# Reshaping a minibinder against ArpR

The target is ArpR, with the sequence: MDELITKVEQWAKDKGLDQADSSKQMLKTIEEIGEVAASLARKDEHGLRDGIGDVVVTLIILAMQNDMDLYECLNQAYNEIKGRTGKMVYGVFVKSSDLEEAE

The starting minibinder is: SNEEQQRAANEFQKALRKLAKRINKLIDKQLEKGEDADPETLENYQKALALIQAKKDFAADIKAAGDDDDKKEAAADKLEARQEKIMNQ

Modelled complex:
């Protein structure tokens, strides 16, 4: 995992993508999520795998543009979720704080 | 099942409405800068809202499709075409 992330980061640097504007990268991220949704609707396994990878690549670049790395971001997120409580509601995990709003 | 699909589509639309609200706040913050606002940033935020609307319409199409796989595929094709047009504006 770390080696592949590093290769993507080096590729982004070589293309100057790490120095580009974050609003454009956010736009690209939103687009790629739509492509994932389209692949799910088609039951397209190849397209879904490709779309998931593309989203991760766009997030690596977005992190670089903000002087972060993906591993650091994932570590922060994991530290939050490992203490989270909740339950499955209609096939979707709902954290306990959001369940309060559903009363 | 169809019921689970309906609920997933509803939650997707709810998340999209929240994202649009956040994007509108970003637009408002840029406009508060007056002459210091970045036109390219504002254009990107407006495109983001258009992409979000395309996804909301996709979610509605999926809800209407039910178990009809041909209609689901058509919804996916429509979403991809709309997103391509927005990105190429």
């Amino acid at each position: 995992m770390d080696e592949l992330i590093t290769k993507v980061e080096q590729w982004a640097k070589d293309k100057g993508l790490d120095q580009a504007d974050s609003s454009k990268q956010m736009l690209k991220t939103i687009e790629e999520i739509g492509e994932v949704a389209a692949s799910l609707a088609r039951k397209d396994e190849h397209g879904l795998r490709d779309g998931i990878g593309d989203v991760v690549v766009t997030l690596i670049i977005l992190a670089m543009q903000n002087d972060m790395d993906l591993y650091e971001c994932l570590n922060q997120a994991y530290n939050e979720i490992k203490g989270r409580t909740g339950k499955m509601v209609y096939g979707v995990f709902v954290k306990s704080s959001d369940l309060e709003e559903a009363e | 099942s169809n019921e689970e699909q309906q609920r997933a589509a509803n939650e997707f639309q709810k998340a999209l409405r929240k994202l649009a609200k956040r994007i509108n706040k970003l637009i408002d913050k840029q406009l508060e800068k007056g002459e210091d606002a970045d036109p390219e940033t504002l254009e990107n935020y407006q495109k983001a809202l258009a992409l979000i609307q395309a996804k909301k319409d996709f979610a509605a199409d999926i809800k209407a499709a039910g178990d009809d796989d041909d209609k689901k595929e058509a919804a996916a094709d429509k979403l991809e075409a709309r997103q391509e047009k927005i990105m190429n504006q």

Every structure and every effect on binding described here is a computed prediction, not a measurement.

## 1. Y45F, L51F, F58Y and L79E

Q: Is the interaction with ArpR likely to be reinforced by the binder mutations Y45F, L51F, F58Y and L79E?

A: No, it is predicted to be severely undermined, so the starting design remains the template, the best version so far. In the template, binder Leu51 rests against target Leu27, Ile30 and Glu31, and binder Leu79 covers target Gly34. A ring may crowd the first site, and glutamate may bury a charge at the second. The mutant has no reliable placement on ArpR, however, so neither idea can be checked.

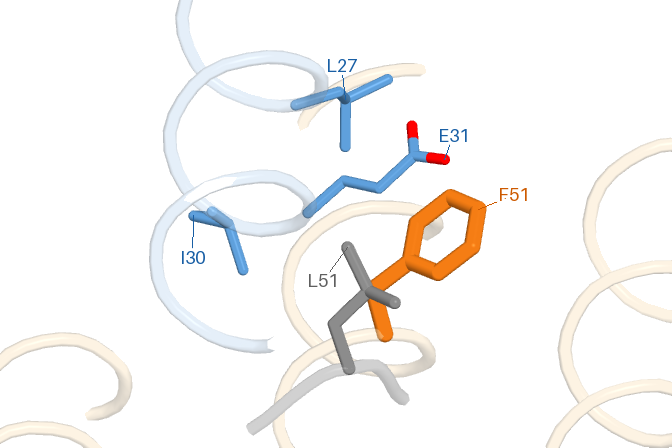
Binder mutation L51F beside target Leu27, Ile30 and Glu31, with the old side chain gray, the new one orange and target residues blue. Throughout, dashed lines are the polar contacts of just the one model drawn; the text goes by what most predictions agree on, which may be fewer bonds.

## 2. R7Y, N44A, F58Y and E80D

Q: Is the variant with R7Y, N44A, F58Y and E80D likely to gain or lose affinity?

A: It is predicted to lose affinity, and the template stays. Binder Asn44, on helix 2, hydrogen-bonds to target Ser23 and touches target Lys24 and Leu27. An alanine side chain cannot make that bond, but with four mutations and an uncertain complex, the blame cannot be assigned.

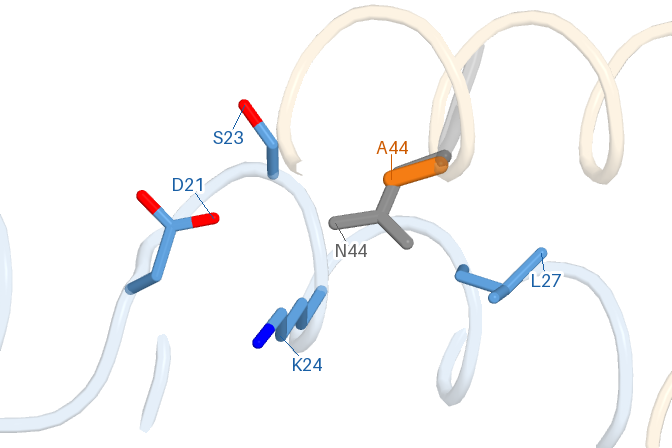
Binder mutation N44A near target Asp21, Ser23, Lys24 and Leu27.

## 3. K47F and Q83S

Q: Any binding penalty from K47F and Q83S?

A: Yes, a penalty is predicted, and neither is kept. Binder Lys47 leans on target Leu27, while binder Gln83, on helix 3, hydrogen-bonds to target Glu35 and the backbone of target Glu31. Serine is polar but probably too short to span that gap. No dependable arrangement emerges for the mutant.

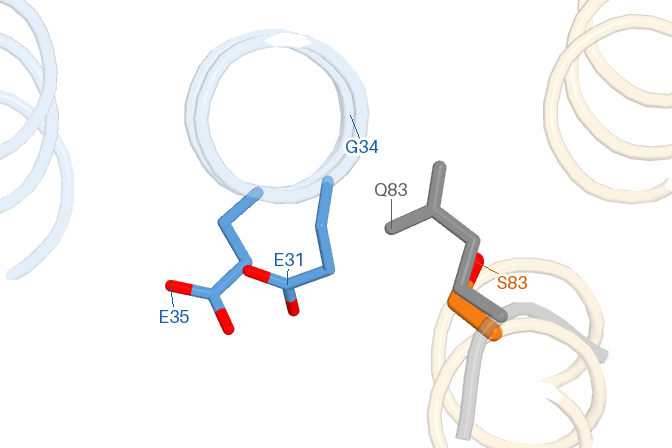
Binder mutation Q83S opposite target Glu31, Gly34 and Glu35.

## 4. R7L, Y45F, A76M and Q83S

Q: Are R7L, Y45F, A76M and Q83S likely to reinforce the interaction?

A: No, they are expected to undermine it badly, so the template holds. Binder Ala76 fits against target Ala38 and Arg42, where methionine may be too bulky. Q83S again removes the glutamine that reaches target Glu35. The new contacts are too uncertain to separate these effects from those of R7L and Y45F.

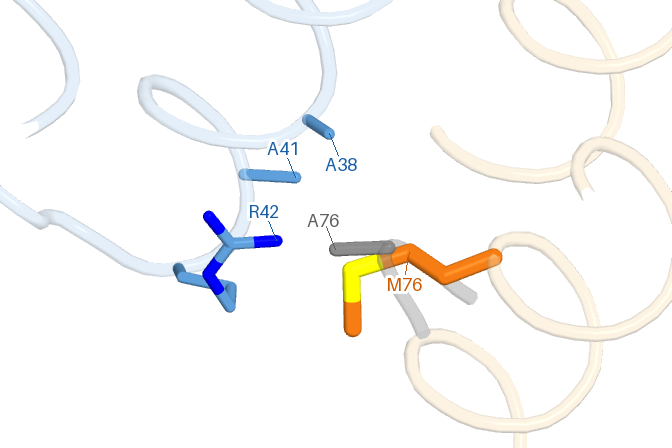
Binder mutation A76M beside target Ala38, Ala41 and Arg42.

## 5. T41A and A48Y

Q: Should we expect the T41A, A48Y variant to gain or lose affinity?

A: The prediction is a loss, and both mutations are dropped. The original binder residues only graze the target, Thr41 at its Asp21 and Ser23, and Ala48 at its Leu27 and Ile30. Light contact need not mean spare room, and tyrosine may overfill the gap, though there is no trustworthy complex to show it.

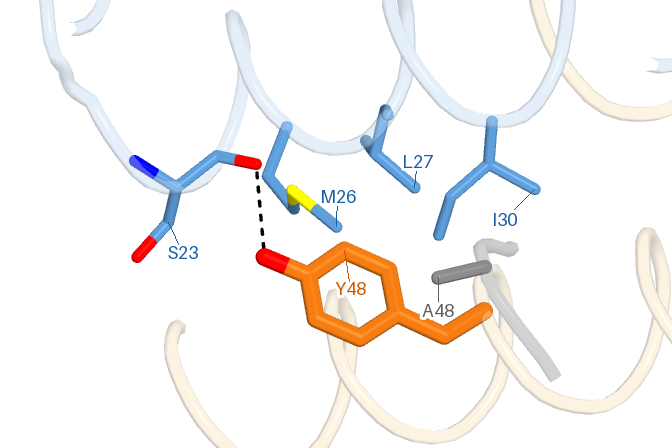
Binder mutation A48Y among target Ser23, Met26, Leu27 and Ile30.

## 6. K55A, A76F, L79Y and E80K

Q: Do K55A, A76F, L79Y and E80K carry a binding penalty?

A: Yes, they carry a computed penalty, and the template is unchanged. Binder Lys55 hydrogen-bonds to the backbone of target Ile30, and binder Glu80 forms a salt bridge with target Arg42. Neither replacement can do the same job, and two large rings arrive where the template meets small target residues, Gly34 and Ala38. Any of these could matter, as the mutant's position is unresolved.

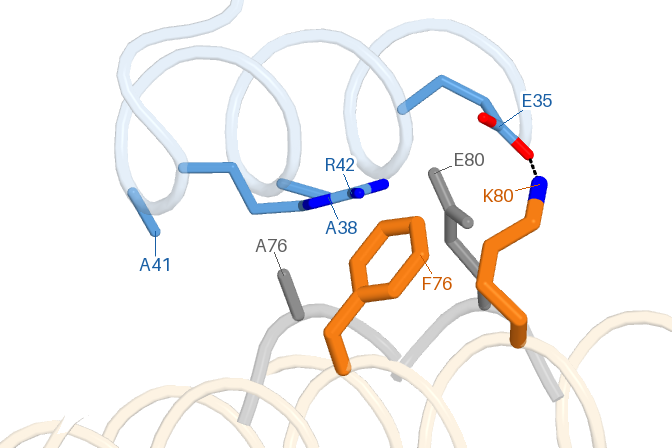
Binder mutations E80K and A76F near target Glu35, Ala38, Ala41 and Arg42.

## 7. A48S and K55Q

Q: Is the interaction likely to be reinforced by A48S and K55Q?

A: Yes, it is predicted to be greatly reinforced, and this design becomes the template. Binder Gln55 keeps lysine's hydrogen bond to the target Ile30 backbone and its contact with target Gly34, but no longer packs against Ile30. Binder Ser48 brushes target Met26, Leu27 and Ile30.

A neutral amide may be cheaper to bury beside this nonpolar patch than a charged lysine. Still, the contacts change little for so large a gain, and neither mutation can claim it alone.

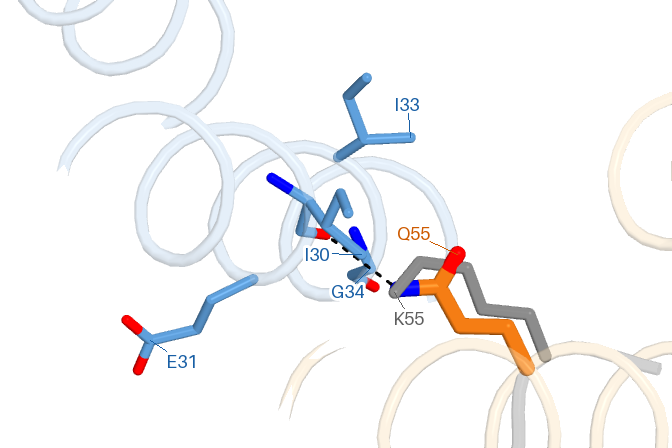
Binder mutation K55Q beside target Ile30, Glu31, Ile33 and Gly34.

## 8. L19N, Q55N, L79M and M87W

Q: Is affinity likely to rise or fall with L19N, Q55N, L79M and M87W?

A: It is predicted to fall sharply, so none is retained. Binder Leu19 touches target Ile30, and binder Met87 lies against target Leu27 and Glu31. The first becomes polar and the second much bulkier, while binder Asn55 may fall short of the backbone that glutamine reaches. Without a reliable complex, these remain possibilities.

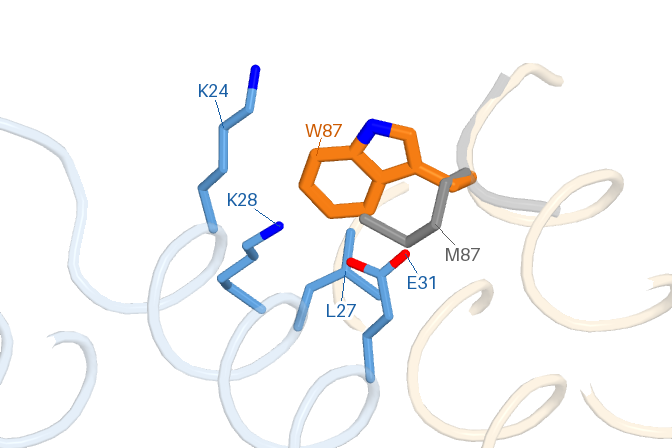
Binder mutation M87W near target Lys24, Leu27, Lys28 and Glu31.

## 9. N44H and L51I

Q: Any binding penalty from N44H and L51I?

A: None is predicted, and no bonus either, so the template stays. Binder His44 preserves the hydrogen bond to target Ser23 and adds bonds to target Asp21 and the Lys24 backbone. Meanwhile, both His44 and binder Ile51 lose their predecessors' contact with target Leu27. The extra polar bonding and the lost packing may roughly cancel.

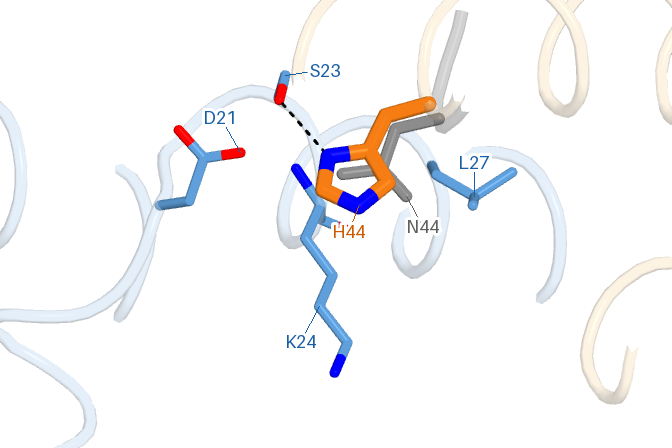
Binder mutation N44H beside target Asp21, Ser23, Lys24 and Leu27.

## 10. R7L, L19M, N44Q and A76D

Q: Are R7L, L19M, N44Q and A76D likely to strengthen the interaction?

A: No, the modelled interaction is far weaker, and the design is set aside. Lengthening binder Asn44 may misalign its hydrogen bond to target Ser23. Binder Asp76 might pair with target Arg42, but it also brings a charge to a close contact with target Ala38. The complex is too uncertain to identify a cause.

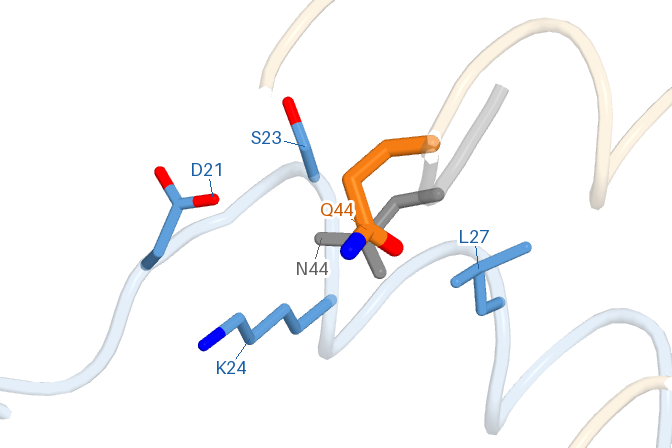
Binder mutation N44Q near target Asp21, Ser23, Lys24 and Leu27.

## 11. Y45I and K47M

Q: Is the Y45I, K47M variant likely to gain or lose affinity?

A: It is expected to lose affinity and is not carried forward. Binder Tyr45 lies against target Ser23 and Met26, whereas Ile45 makes no lasting contact. Binder Met47 touches target Leu27 just as lysine does. The missing ring is therefore the likelier cause, and a new contact between binder Ile52 and target Ile30 apparently does not compensate.

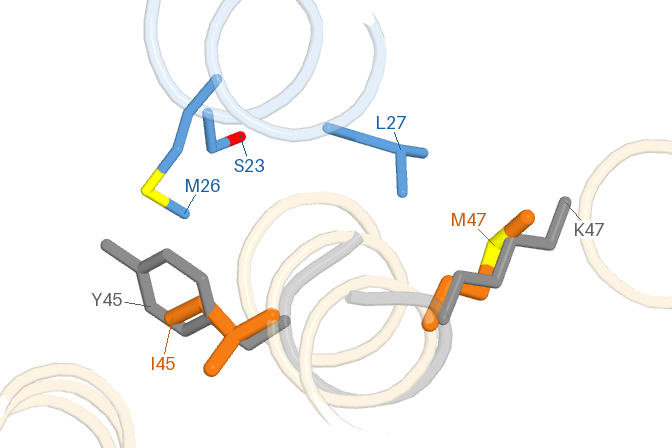
Binder mutations Y45I and K47M opposite target Ser23, Met26 and Leu27.

## 12. R7E and F58K

Q: Is there a binding penalty for R7E and F58K?

A: Yes, a large one is predicted, and the template stands. Binder Phe58 covers target Ala37 and Ala41. Lys58 still touches Ala37 and hydrogen-bonds to its backbone, but leaves Ala41, and its charge probably suits these methyl groups poorly. Binder Glu7 keeps arginine's contact with target Tyr90, although that charge reversal could also contribute.

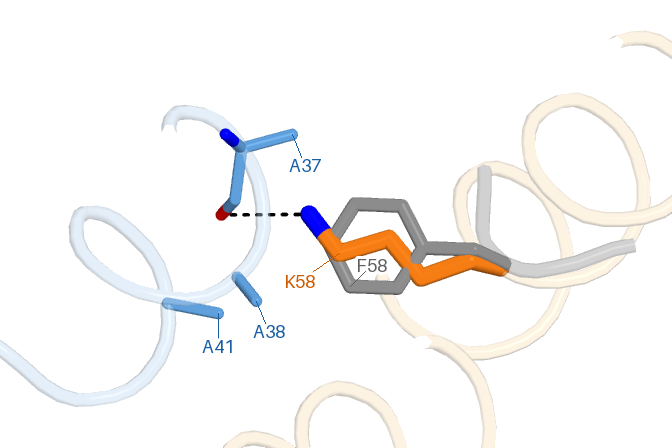
Binder mutation F58K beside target Ala37, Ala38 and Ala41.

## 13. L51M and Q83R

Q: Is the interaction likely to be reinforced by L51M and Q83R?

A: No, it is predicted to be heavily undermined, and both are discarded. Binder Met51 keeps leucine's partners, while binder Arg83 trades glutamine's hydrogen bonds for salt bridges with target Glu31 and Glu35. Elsewhere, binder Glu73 gains a bridge to target Arg42, binder Asp69 loses its bridge to target Lys43, and binder Glu80 leaves target Ala38.

These contacts do not readily explain so large a drop. Added salt bridges are no guarantee of a better prediction.

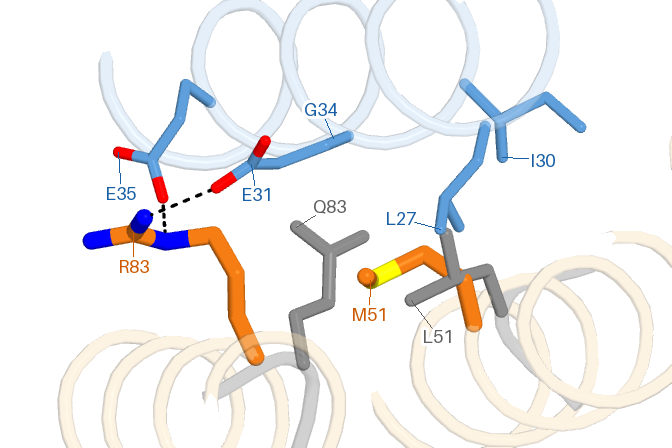
Binder mutations Q83R and L51M with target Leu27, Ile30, Glu31, Gly34 and Glu35.

## 14. S48M and Q55L

Q: Should affinity rise or fall with S48M and Q55L?

A: Computed affinity falls, so the template keeps Ser48 and Gln55. Binder Met48 packs against target Ser23, Met26, Leu27 and Ile30, but binder Leu55 loses the backbone hydrogen bond and only skims the surface. Binder Leu19 and Tyr45 also lose touch with target Ile30 and Met26, respectively. Methionine may be making its contacts at its neighbours' expense.

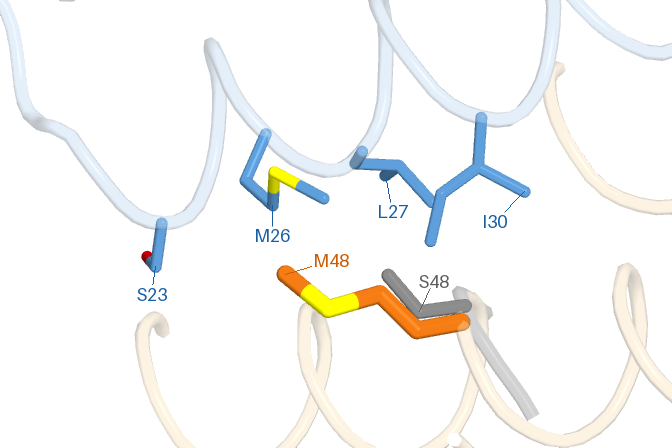
Binder mutation S48M among target Ser23, Met26, Leu27 and Ile30.

## 15. I23V, F58M, E80D and I86V

Q: Any binding penalty from I23V, F58M, E80D and I86V?

A: None; the prediction is a bonus, and all four join the template. Binder Asp80 keeps the salt bridge to target Arg42 while withdrawing from target Glu35 and Ala38, which plausibly eases repulsion between the two acids. Binder Met58 covers target Ala37 and Ala38, binder Ile62 takes over target Ala41, and binder Ile52 meets target Ile30.

On the binder's side of the trade, Val23 has a looser contact with target Met26, Gln83 loses target Gly34 and Glu35, and position 86 stays off the interface. No single mutation earns the credit, especially as E80D also appears in the losing design 2.

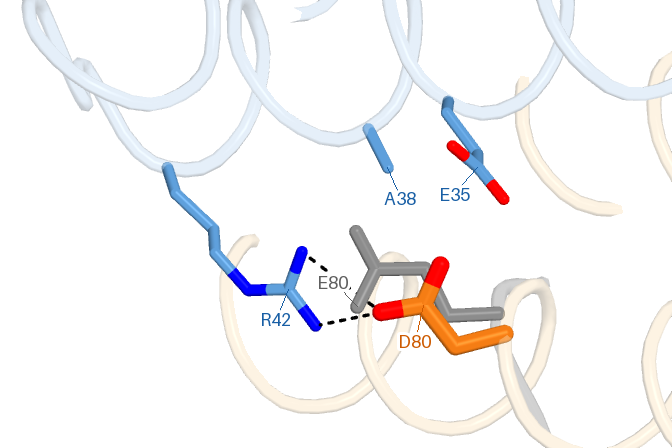
Binder mutation E80D beside target Glu35, Ala38 and Arg42.

## 16. R7L and Q55F

Q: Are R7L and Q55F likely to reinforce the interaction?

A: No, they are predicted to undermine it, and neither is adopted. Binder Phe55 lies against target Ile30, Ile33 and Gly34 but cannot supply glutamine's hydrogen bond. Binder Leu7 lets go of target Tyr90. Binder Phe12 also loses target Ala37, and binder Leu19 and Ile52 lose target Ile30, suggesting that the ring may prop the surfaces apart.

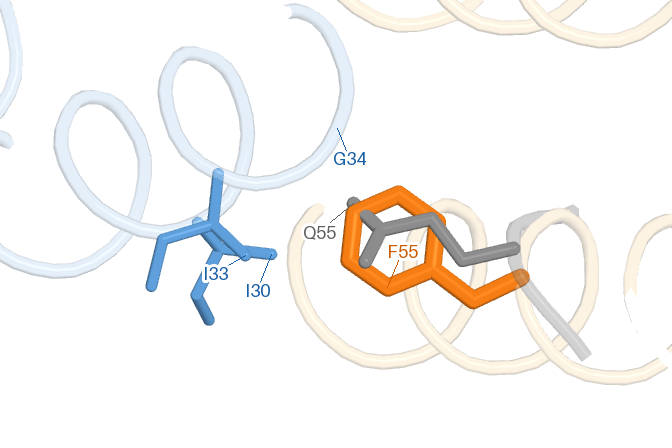
Binder mutation Q55F opposite target Ile30, Ile33 and Gly34.

## 17. F12S, I52V, M58L and D80E

Q: Is the variant with F12S, I52V, M58L and D80E likely to gain or lose affinity?

A: It is expected to lose affinity, leaving the template in place. Binder Ser12 no longer reaches target Ala37, binder Val52 only grazes target Ile30, and binder Leu58 gives up target Ala38. Binder Glu80 keeps the bridge to target Arg42 but again sits close to target Glu35. Thinner packing and renewed repulsion may both count, even though binder Gln83 regains its bond to Glu35.

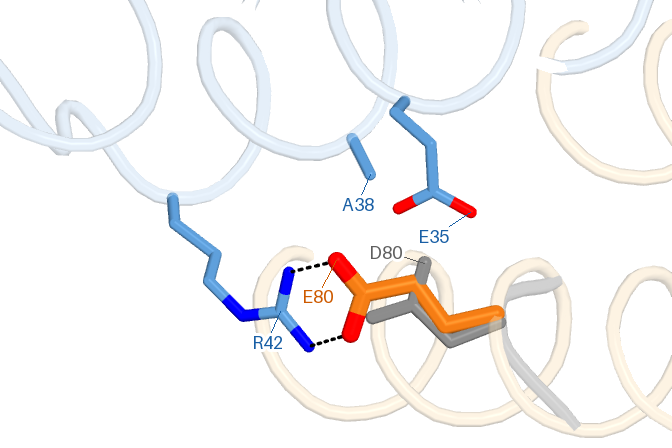
Binder mutation D80E near target Glu35, Ala38 and Arg42.

## What ArpR wants from a binder

The best overall is design 15, predicted to bind far better than the start, with a confidently modelled interface. It carries I23V, A48S, K55Q, F58M, E80D and I86V.

Its sequence is: SNEEQQRAANEFQKALRKLAKRVNKLIDKQLEKGEDADPETLENYQKSLALIQAQKDMAADIKAAGDDDDKKEAAADKLDARQEKVMNQ

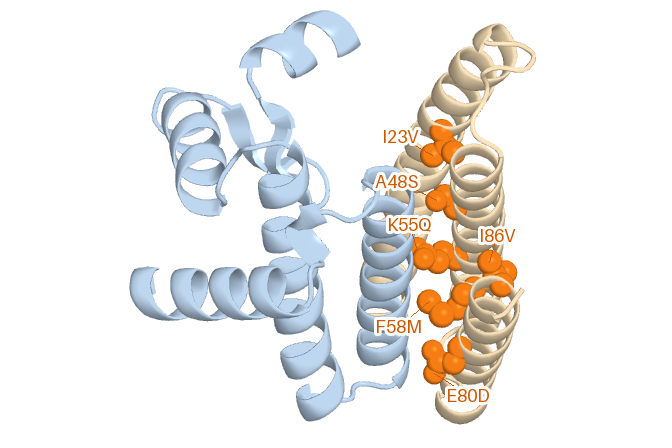
The whole final complex, with ArpR pale blue, the binder pale orange and side chains that differ from the start as orange spheres.

The predictions favor nonpolar cover along the target's helical face. Binder Leu19, Leu51 and Ile52 surround target Ile30, and binder Tyr45 meets target Met26. Binder Phe12, Met58 and Ile62 cover the patch formed by target Ala37, Ala38 and Ala41, while binder Leu79 lies over target Gly34.

They also favor a few well-placed polar groups. Glutamine at binder position 55 offers a neutral hydrogen bond to the target Ile30 backbone, and binder Gln83 bonds to the backbone of target Glu31. Either asparagine or histidine at binder position 44 can engage target Ser23. The binder's acids meet the target's basic residues, Asp69 with Lys43 and both Asp77 and Asp80 with Arg42, and the short Asp80 stays clear of target Glu35.

The predictions argue for keeping binder positions 48 and 76 small, and against a charge at 58 or 79, a nonpolar residue at 55, serine or arginine at 83, or removing the rings at 12 and 45. Because every design changes several residues at once, these preferences are inferences from combinations.